Interviewer: The target is the multidrug resistance operon repressor from Clostridium: MENSKASVLIKLTNSIYRCTQMYVDKKLKKFNLTTGTYPYILVLKRREGINQNELSRELNVDKSLCSRTIKRLIGLNYIRMEENKEDIRAHKLYITNKAEDVMPKIVKIIQEWIHILVQGTDEQEIAISIEFLERVLKNGTIYREKYCERMKKIE

The starting minibinder is: MNARSERAYDRFAEETRRKKRALIREYVEAKKIGPEEKRKAKKHALRELKKLEAGAKRQAEKAEKAGDSMADFYYDLLYSIEFMIEMIAR

Predicted complex (target, then binder):
């Protein structure tokens, strides 16, 4: 295998994300949501009461971007904070009734897009591909966390 | 990342994925045979995949409550099972 394939995985994943932005951002504009913000709501629905650090880790976004996005979603009344009595800096995050009402519409739009993307494939090919991406994501996440630990030790 | 926690996750995920792939393969093959075979295989696959979903959910919630560094990966595995349930249920 020649080196010309070295970037294809990154190119494919980046390009799929950009296609997703073009479709999803248009469809979610009426909810003031985007490809970058709707996942916060879905994660919090599944993992109610997690804090900002936990949410940042699952979404693989840096803490400052995560914080600004949470503030925006609070301002849109999609997310609320609840006091964590043991650690005031680790307030618990929940979705609101407004987010609950919009949730089925968000899911439908995402499912419609996914249906377009996977045309011409069967469920076995889909399952194998997802498992591959899970391993790739785990490898990248673990490497990033080990790098962060090394930088803290040097500082 | 705790090496013991990572090995536990890897073992659980490998077993779960193996079972998931087998169920999905049976469904895909049944679809090729005919509508009655598809209907029966769909019902069976959904029932068994929901058992895998419940197991993955328990592990994800347990890992989260324990502060286990692998919690996010257990949730990714749970999401993948739920996604395949929806793809088959369509």
């Amino acid at each position: 295998m020649e080196n010309s394939k070295a970037s294809v995985l990154i190119k494919l994943t980046n390009s799929i994300y950009r296609c997703t932005q073009m479709y999803v951002d248009k469809k979610l504009k009426k909810f003031n949501l985007t490809t970058g913000t709707y996942p916060y709501i879905l994660v919090l629905k599944r993992r109610e009461g997690i804090n900002q650090n936990e949410l940042s880790r699952e979404l693989n976004v840096d803490k400052s971007l995560c914080s600004r996005t949470i503030k925006r979603l609070i301002g849109l009344n999609y997310i609320r904070m609840e006091e964590n009595k043991e650690d005031i800096r680790a307030h618990k995050l929940y979705i609101t009734n407004k987010a609950e009402d919009v949730m089925p519409k968000i899911v439908k739009i995402i499912q419609e897009w996914i249906h377009i993307l996977v045309q011409g494939t069967d469920e076995q090919e889909i399952a194998i591909s997802i498992e591959f991406l899970e391993r790739v994501l785990k490898n990248g996440t673990i490497y990033r966390e080990k790098y962060c630990e090394r930088m803290k030790k040097i500082e | 990342m705790n090496a013991r926690s990572e090995r536990a996750y890897d073992r659980f995920a490998e077993e779960t994925r193996r079972k998931k792939r087998a169920l999905i393969r049976e469904y895909v093959e049944a679809k090729k045979i005919g509508p009655e075979e598809k209907r029966k295989a769909k019902k069976h696959a959904l029932r068994e995949l929901k058992k895998l979903e419940a197991g993955a959910k328990r592990q994800a919630e347990k890992a989260e409550k324990a502060g286990d560094s692998m919690a996010d990966f257990y949730y990714d595995l749970l999401y993948s099972i739920e996604f395949m349930i929806e793809m088959i249920a369509r």

Designer: All structures and binding effects here are computed estimates, untested by experiment.

Interviewer: What does the binder mutation p.Arg90Gln do?

Designer: It is a predicted gain. At the binder's tip, Arg90 lies against target His115 and hydrogen-bonds to it, whereas glutamine only grazes it. Elsewhere, binder Ser69 gains a backbone hydrogen bond to target Arg57. The local contacts don't explain the gain, but this becomes the best design so far.

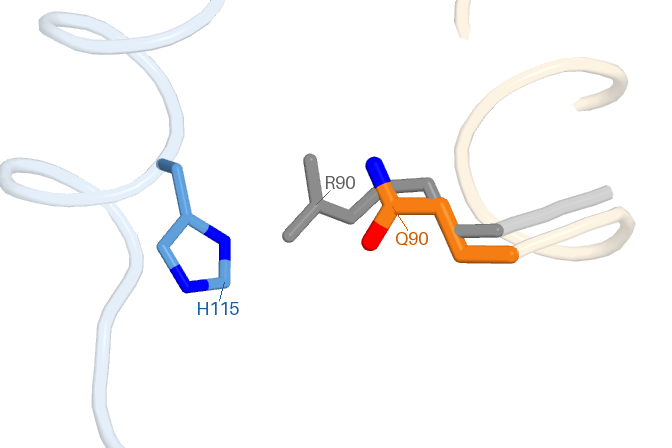
p.Arg90Gln beside His115, with the old side chain gray, the new one orange and target residues blue. Throughout, dashed lines are the polar contacts of just the one model drawn; the text goes by what most predictions agree on, which may be fewer bonds.

Interviewer: What about adding p.Arg21Tyr and p.Glu82Pro?

Designer: The mutant is far less likely to bind, by the model. In helix 1, Tyr21 touches target Ala127 and hydrogen-bonds to Glu131, but cannot replace arginine's salt bridge there. Binder Lys20 loses Glu131 too. Pro82 gives up a salt bridge to target Arg46 and may distort helix 3. Both are dropped.

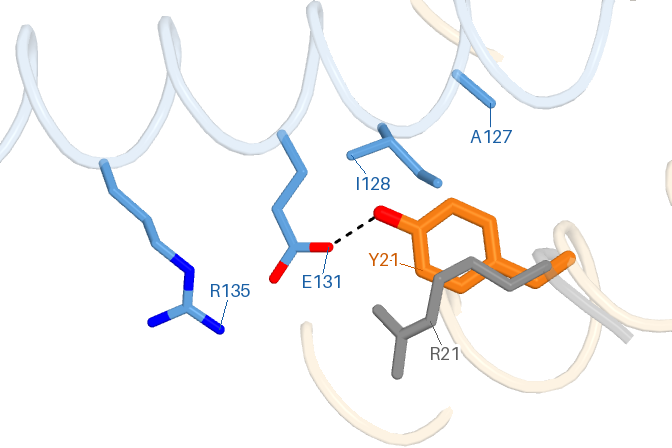
p.Arg21Tyr with target Ala127, Ile128, Glu131 and Arg135.

Interviewer: And p.Met84Ile?

Designer: That is expected to hurt, so methionine stays. From helix 3 it spans target Glu123, Ile126 and Ala127, while isoleucine keeps only Ala127. Although binder Met87 picks up Ile126, the shorter, branched side chain probably covers this patch less well.

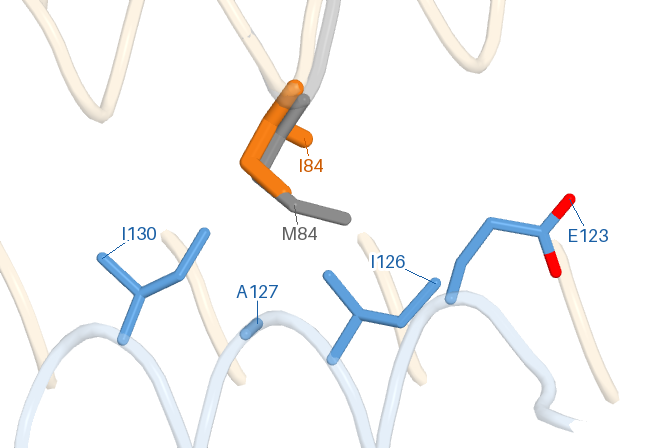
p.Met84Ile with target Glu123, Ile126, Ala127 and Ile130.

Interviewer: How do p.Glu14Asp and p.Phe73Met fare?

Designer: They bring a large predicted loss and are discarded. Before, Glu14 forms a salt bridge with target Arg135, and Phe73 rests against Lys138, Thr141 and Ile142. The mutant cannot be placed reliably, so its contacts are unknown. Shortening the acid or removing the ring could be responsible.

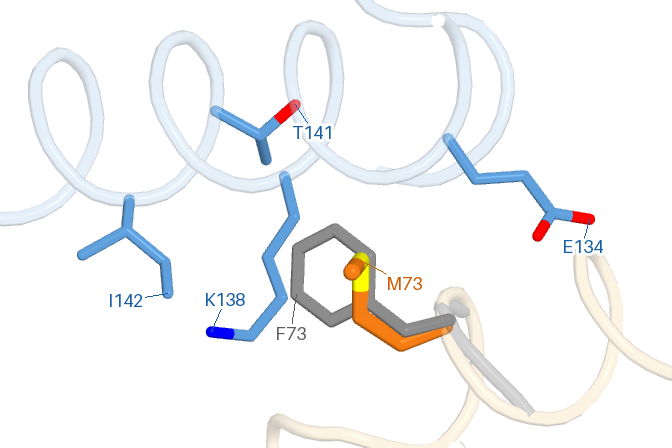
p.Phe73Met, laid onto the earlier design's pose, with target Glu134, Lys138, Thr141 and Ile142.

Interviewer: What happens with p.Asp10Glu and p.Arg21Lys?

Designer: Predicted binding weakens sharply, and neither is kept. Both helix 1 positions retain their salt bridges, to target Lys138 and Glu131 respectively. However, binder Lys20 loses Glu131, and Phe73 loses target Ile142. Side-chain geometry may therefore matter even when charge is preserved.

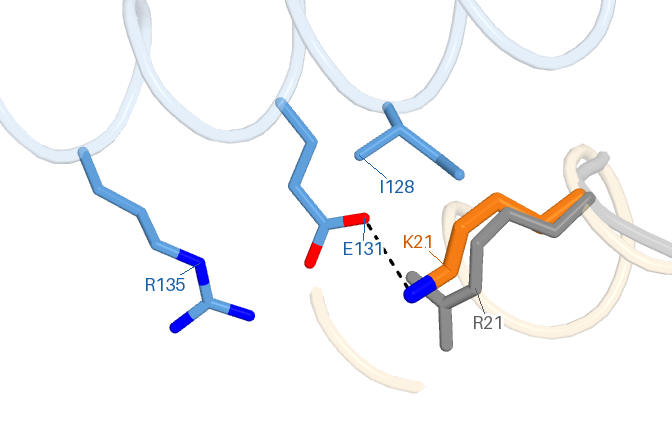
p.Arg21Lys with target Ile128, Glu131 and Arg135.

Interviewer: And p.Glu86His, late in helix 3?

Designer: The prediction is essentially unchanged. Glutamate only brushes target Gln111, while histidine settles against Gln111 and His115. Binder Ser69 loses its bond to target Arg57, perhaps offsetting that. Glu86 remains.

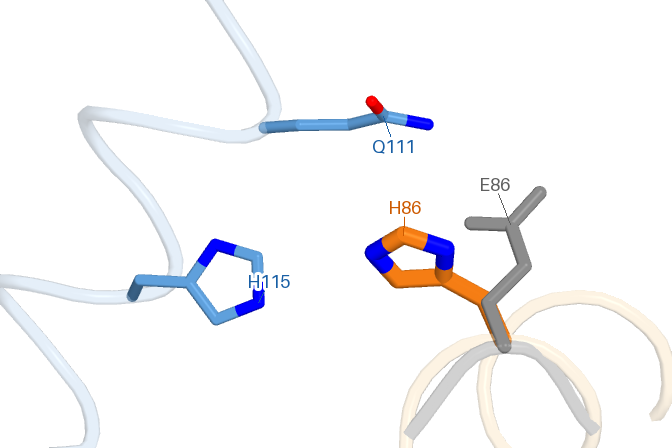
p.Glu86His with target Gln111 and His115.

Interviewer: What comes of p.Glu64Ser with p.Met87Leu?

Designer: The pair is predicted to strengthen binding and joins p.Arg90Gln in the best design so far. Ser64, in helix 2, gives up a salt bridge to target Arg47. Met87 only skims target Val118, Glu123 and Ile126, whereas leucine sits against the latter two, though binder Met84 loses Ile126. A snugger nonpolar fit is plausible, but the mutations' effects can't be separated.

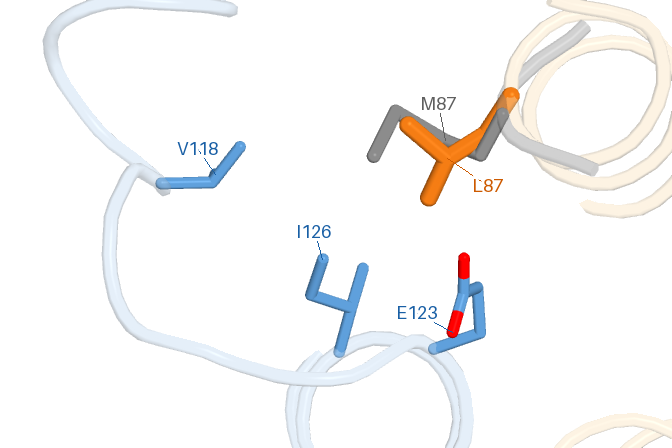
p.Met87Leu with target Val118, Glu123 and Ile126.

Interviewer: How about p.Arg17Gln and p.Arg21Asn?

Designer: These are expected to hurt badly, so both arginines stay. Their salt bridges to target Glu134 and Glu131, respectively, become hydrogen bonds, and binder Lys20 loses Glu131. Position 17 no longer puts a positive charge near target Arg135, but this acidic stretch appears to favor positive partners overall.

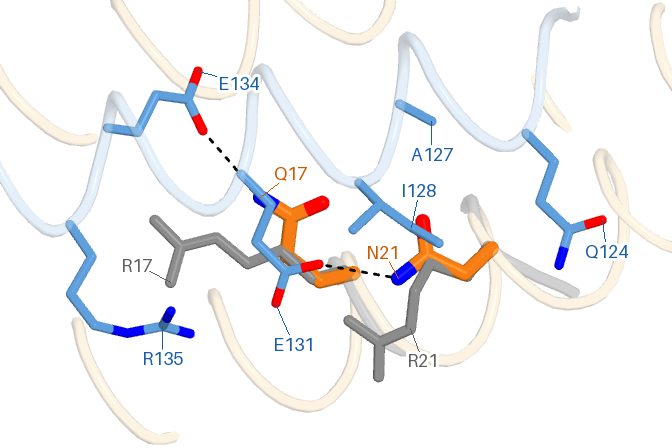
p.Arg17Gln and p.Arg21Asn with target Gln124, Ala127, Ile128, Glu131, Glu134 and Arg135.

Interviewer: And p.Ser69Pro with p.Leu77Asp?

Designer: The model makes binding much less likely, and both are set aside. Pro69, in a loop, keeps the backbone hydrogen bond to target Arg57. In helix 3, Leu77 hardly meets target Glu134, but aspartate puts a negative charge near it. Repulsion may contribute, as may proline's rigidity.

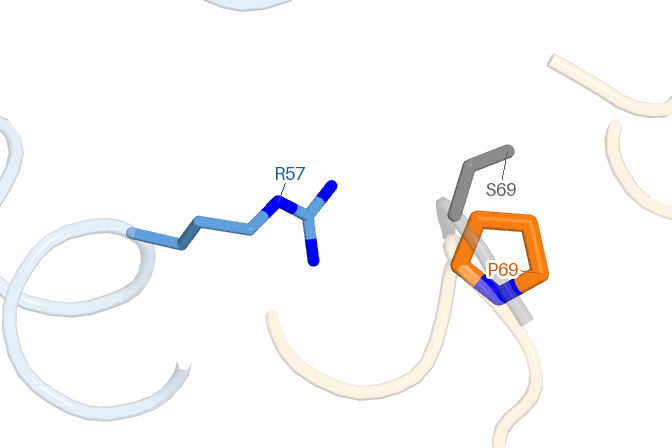
p.Ser69Pro with target Arg57.

Interviewer: What do p.Met1Phe and p.Tyr27Lys do?

Designer: The result is a steep predicted loss, so neither carries forward. Terminal Phe1 keeps target Ile142 and adds Glu145. In helix 1, Lys27 replaces tyrosine's contact with target Glu123 by a salt bridge, while binder Lys31 loses its own bridge there. The lysines may compete for that acid.

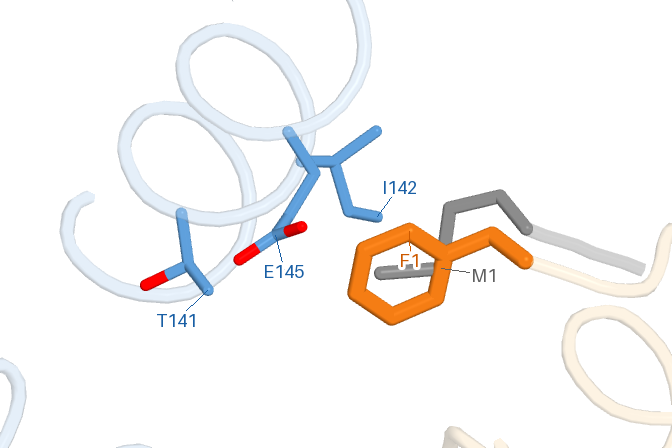
p.Met1Phe with target Thr141, Ile142 and Glu145.

Interviewer: What about p.Ile24Leu and p.Phe83Thr?

Designer: They are predicted to weaken binding greatly and are left out. Ile24 fits against target Glu123 and Gln124, which leucine scarcely reaches. Phe83 covers target Ile114 and Ile130, but small, polar threonine only brushes Ile130. Poorer packing from both helices is a likely explanation.

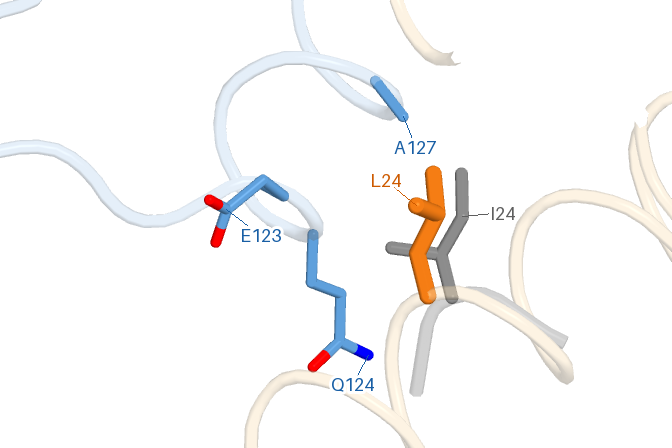
p.Ile24Leu with target Glu123, Gln124 and Ala127.

Interviewer: And p.Phe73Trp with p.Phe83Leu?

Designer: This mutant is much less likely to bind, by the model, so the phenylalanines remain. Trp73 keeps target Lys138 and Ile142 but loses Thr141, and binder Glu6 and Tyr9 no longer nestle against Lys138. Leu83 makes only glancing contact with target Ile114 and Ile130. Both sites seem sensitive to shape, since these replacements are still hydrophobic.

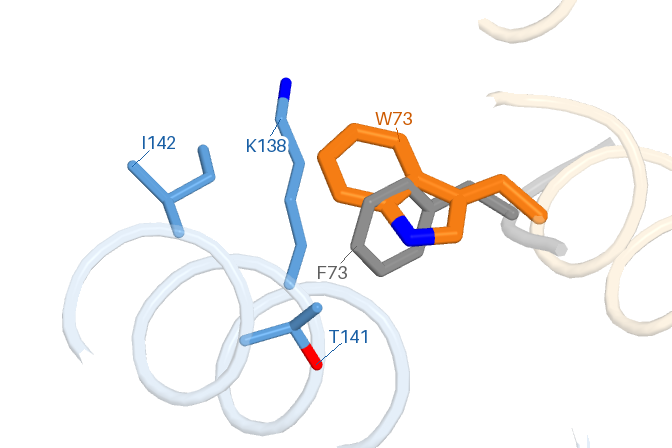
p.Phe73Trp with target Lys138, Thr141 and Ile142.

Interviewer: How do p.Asp72Ser and p.Glu86Tyr turn out?

Designer: They are expected to help, and both enter the best design so far. Ser72 surrenders salt bridges to target Arg47 and Arg57, but touches Glu58 without aspartate's repelling charge. Tyr86 trades a hydrogen bond to target Gln111 for one to His115 and lies against both. Histidine touched those residues without a predicted gain, so tyrosine's hydrogen bond or the eased repulsion at 72 may be the difference.

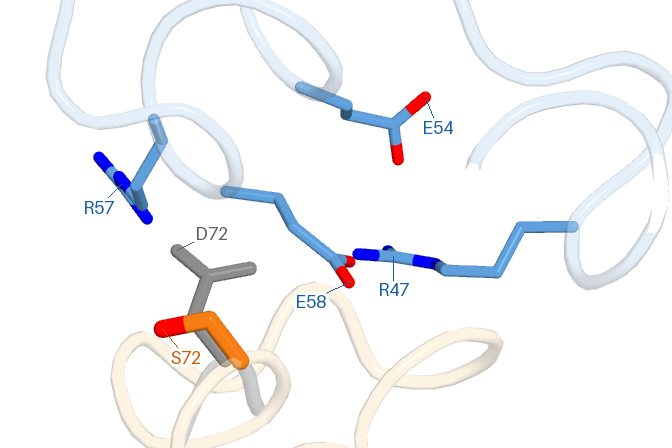
p.Asp72Ser with target Arg47, Glu54, Arg57 and Glu58.

Interviewer: What about p.Lys31Tyr and p.Leu87Ile?

Designer: A large predicted loss rules the pair out. Tyr31 forfeits the salt bridge to target Glu123 and finds no lasting partner. Ile87 loosens leucine's contact with target Ile126, perhaps because it branches closer to the backbone.

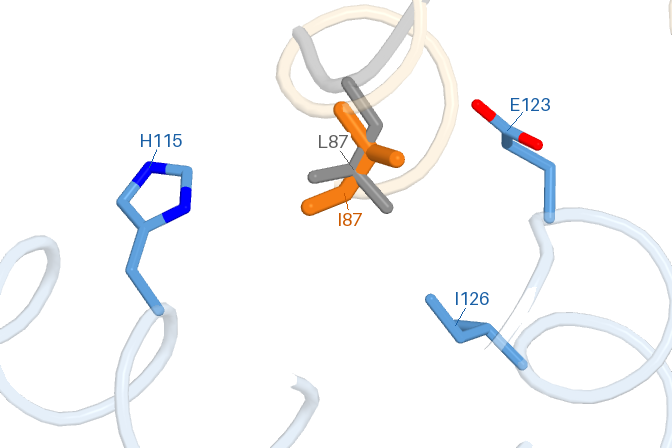
p.Leu87Ile with target His115, Glu123 and Ile126.

Interviewer: And p.Asp10Lys with p.Arg25Lys?

Designer: Binding is predicted to weaken, and neither is adopted. Reversing the charge at 10 removes the salt bridge to target Lys138, a plausible cause. Lys25 also touches target Gln124 without the backbone hydrogen bond seen with arginine.

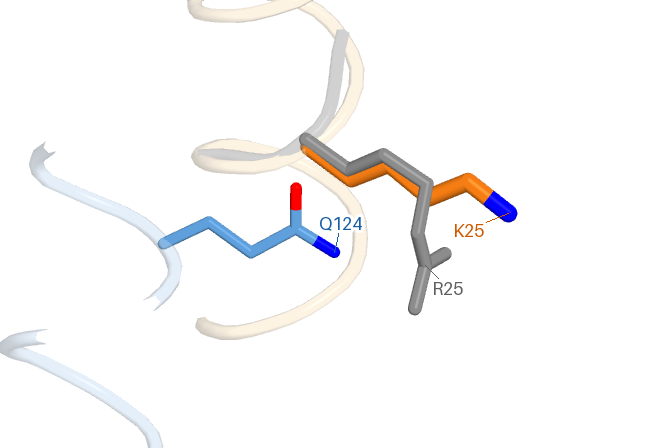
p.Arg25Lys with target Gln124.

Interviewer: Which design is best overall?

Designer: The one carrying p.Glu64Ser, p.Asp72Ser, p.Glu86Tyr, p.Met87Leu and p.Arg90Gln. It is far more likely to bind than the start, by the model, and its interface is confidently predicted: MNARSERAYDRFAEETRRKKRALIREYVEAKKIGPEEKRKAKKHALRELKKLEAGAKRQAEKASKAGDSMASFYYDLLYSIEFMIYLIAQ

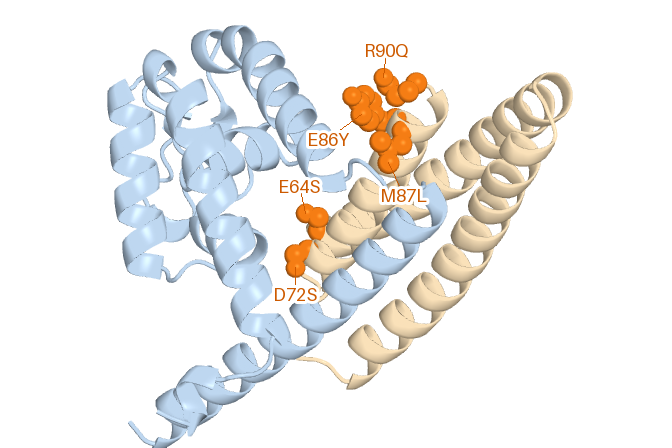
The final complex, with the target pale blue, the binder pale orange and side chains that differ from the start as orange spheres.

Interviewer: What does this target want from a binder?

Designer: The predictions favor complementary charges along helix 1: Arg17, Lys20 and Arg21 facing target Glu131 and Glu134, Lys31 facing Glu123, and Asp10 facing Lys138. They also favor closely fitted nonpolar side chains: binder Ile24 at target Glu123 and Gln124, Phe73 at Lys138 and Thr141, and Phe83, Met84 and Leu87 around Ile114, Ile126, Ala127 and Ile130. Binder serines at 64 and 72, Tyr86 and Gln90 suit the edges.

They disfavor removing the helix 1 salt bridges, reshaping those nonpolar residues, placing an acid beside target Glu134 and putting proline in helix 3. Most of this evidence comes from paired mutations, so individual preferences remain inferences.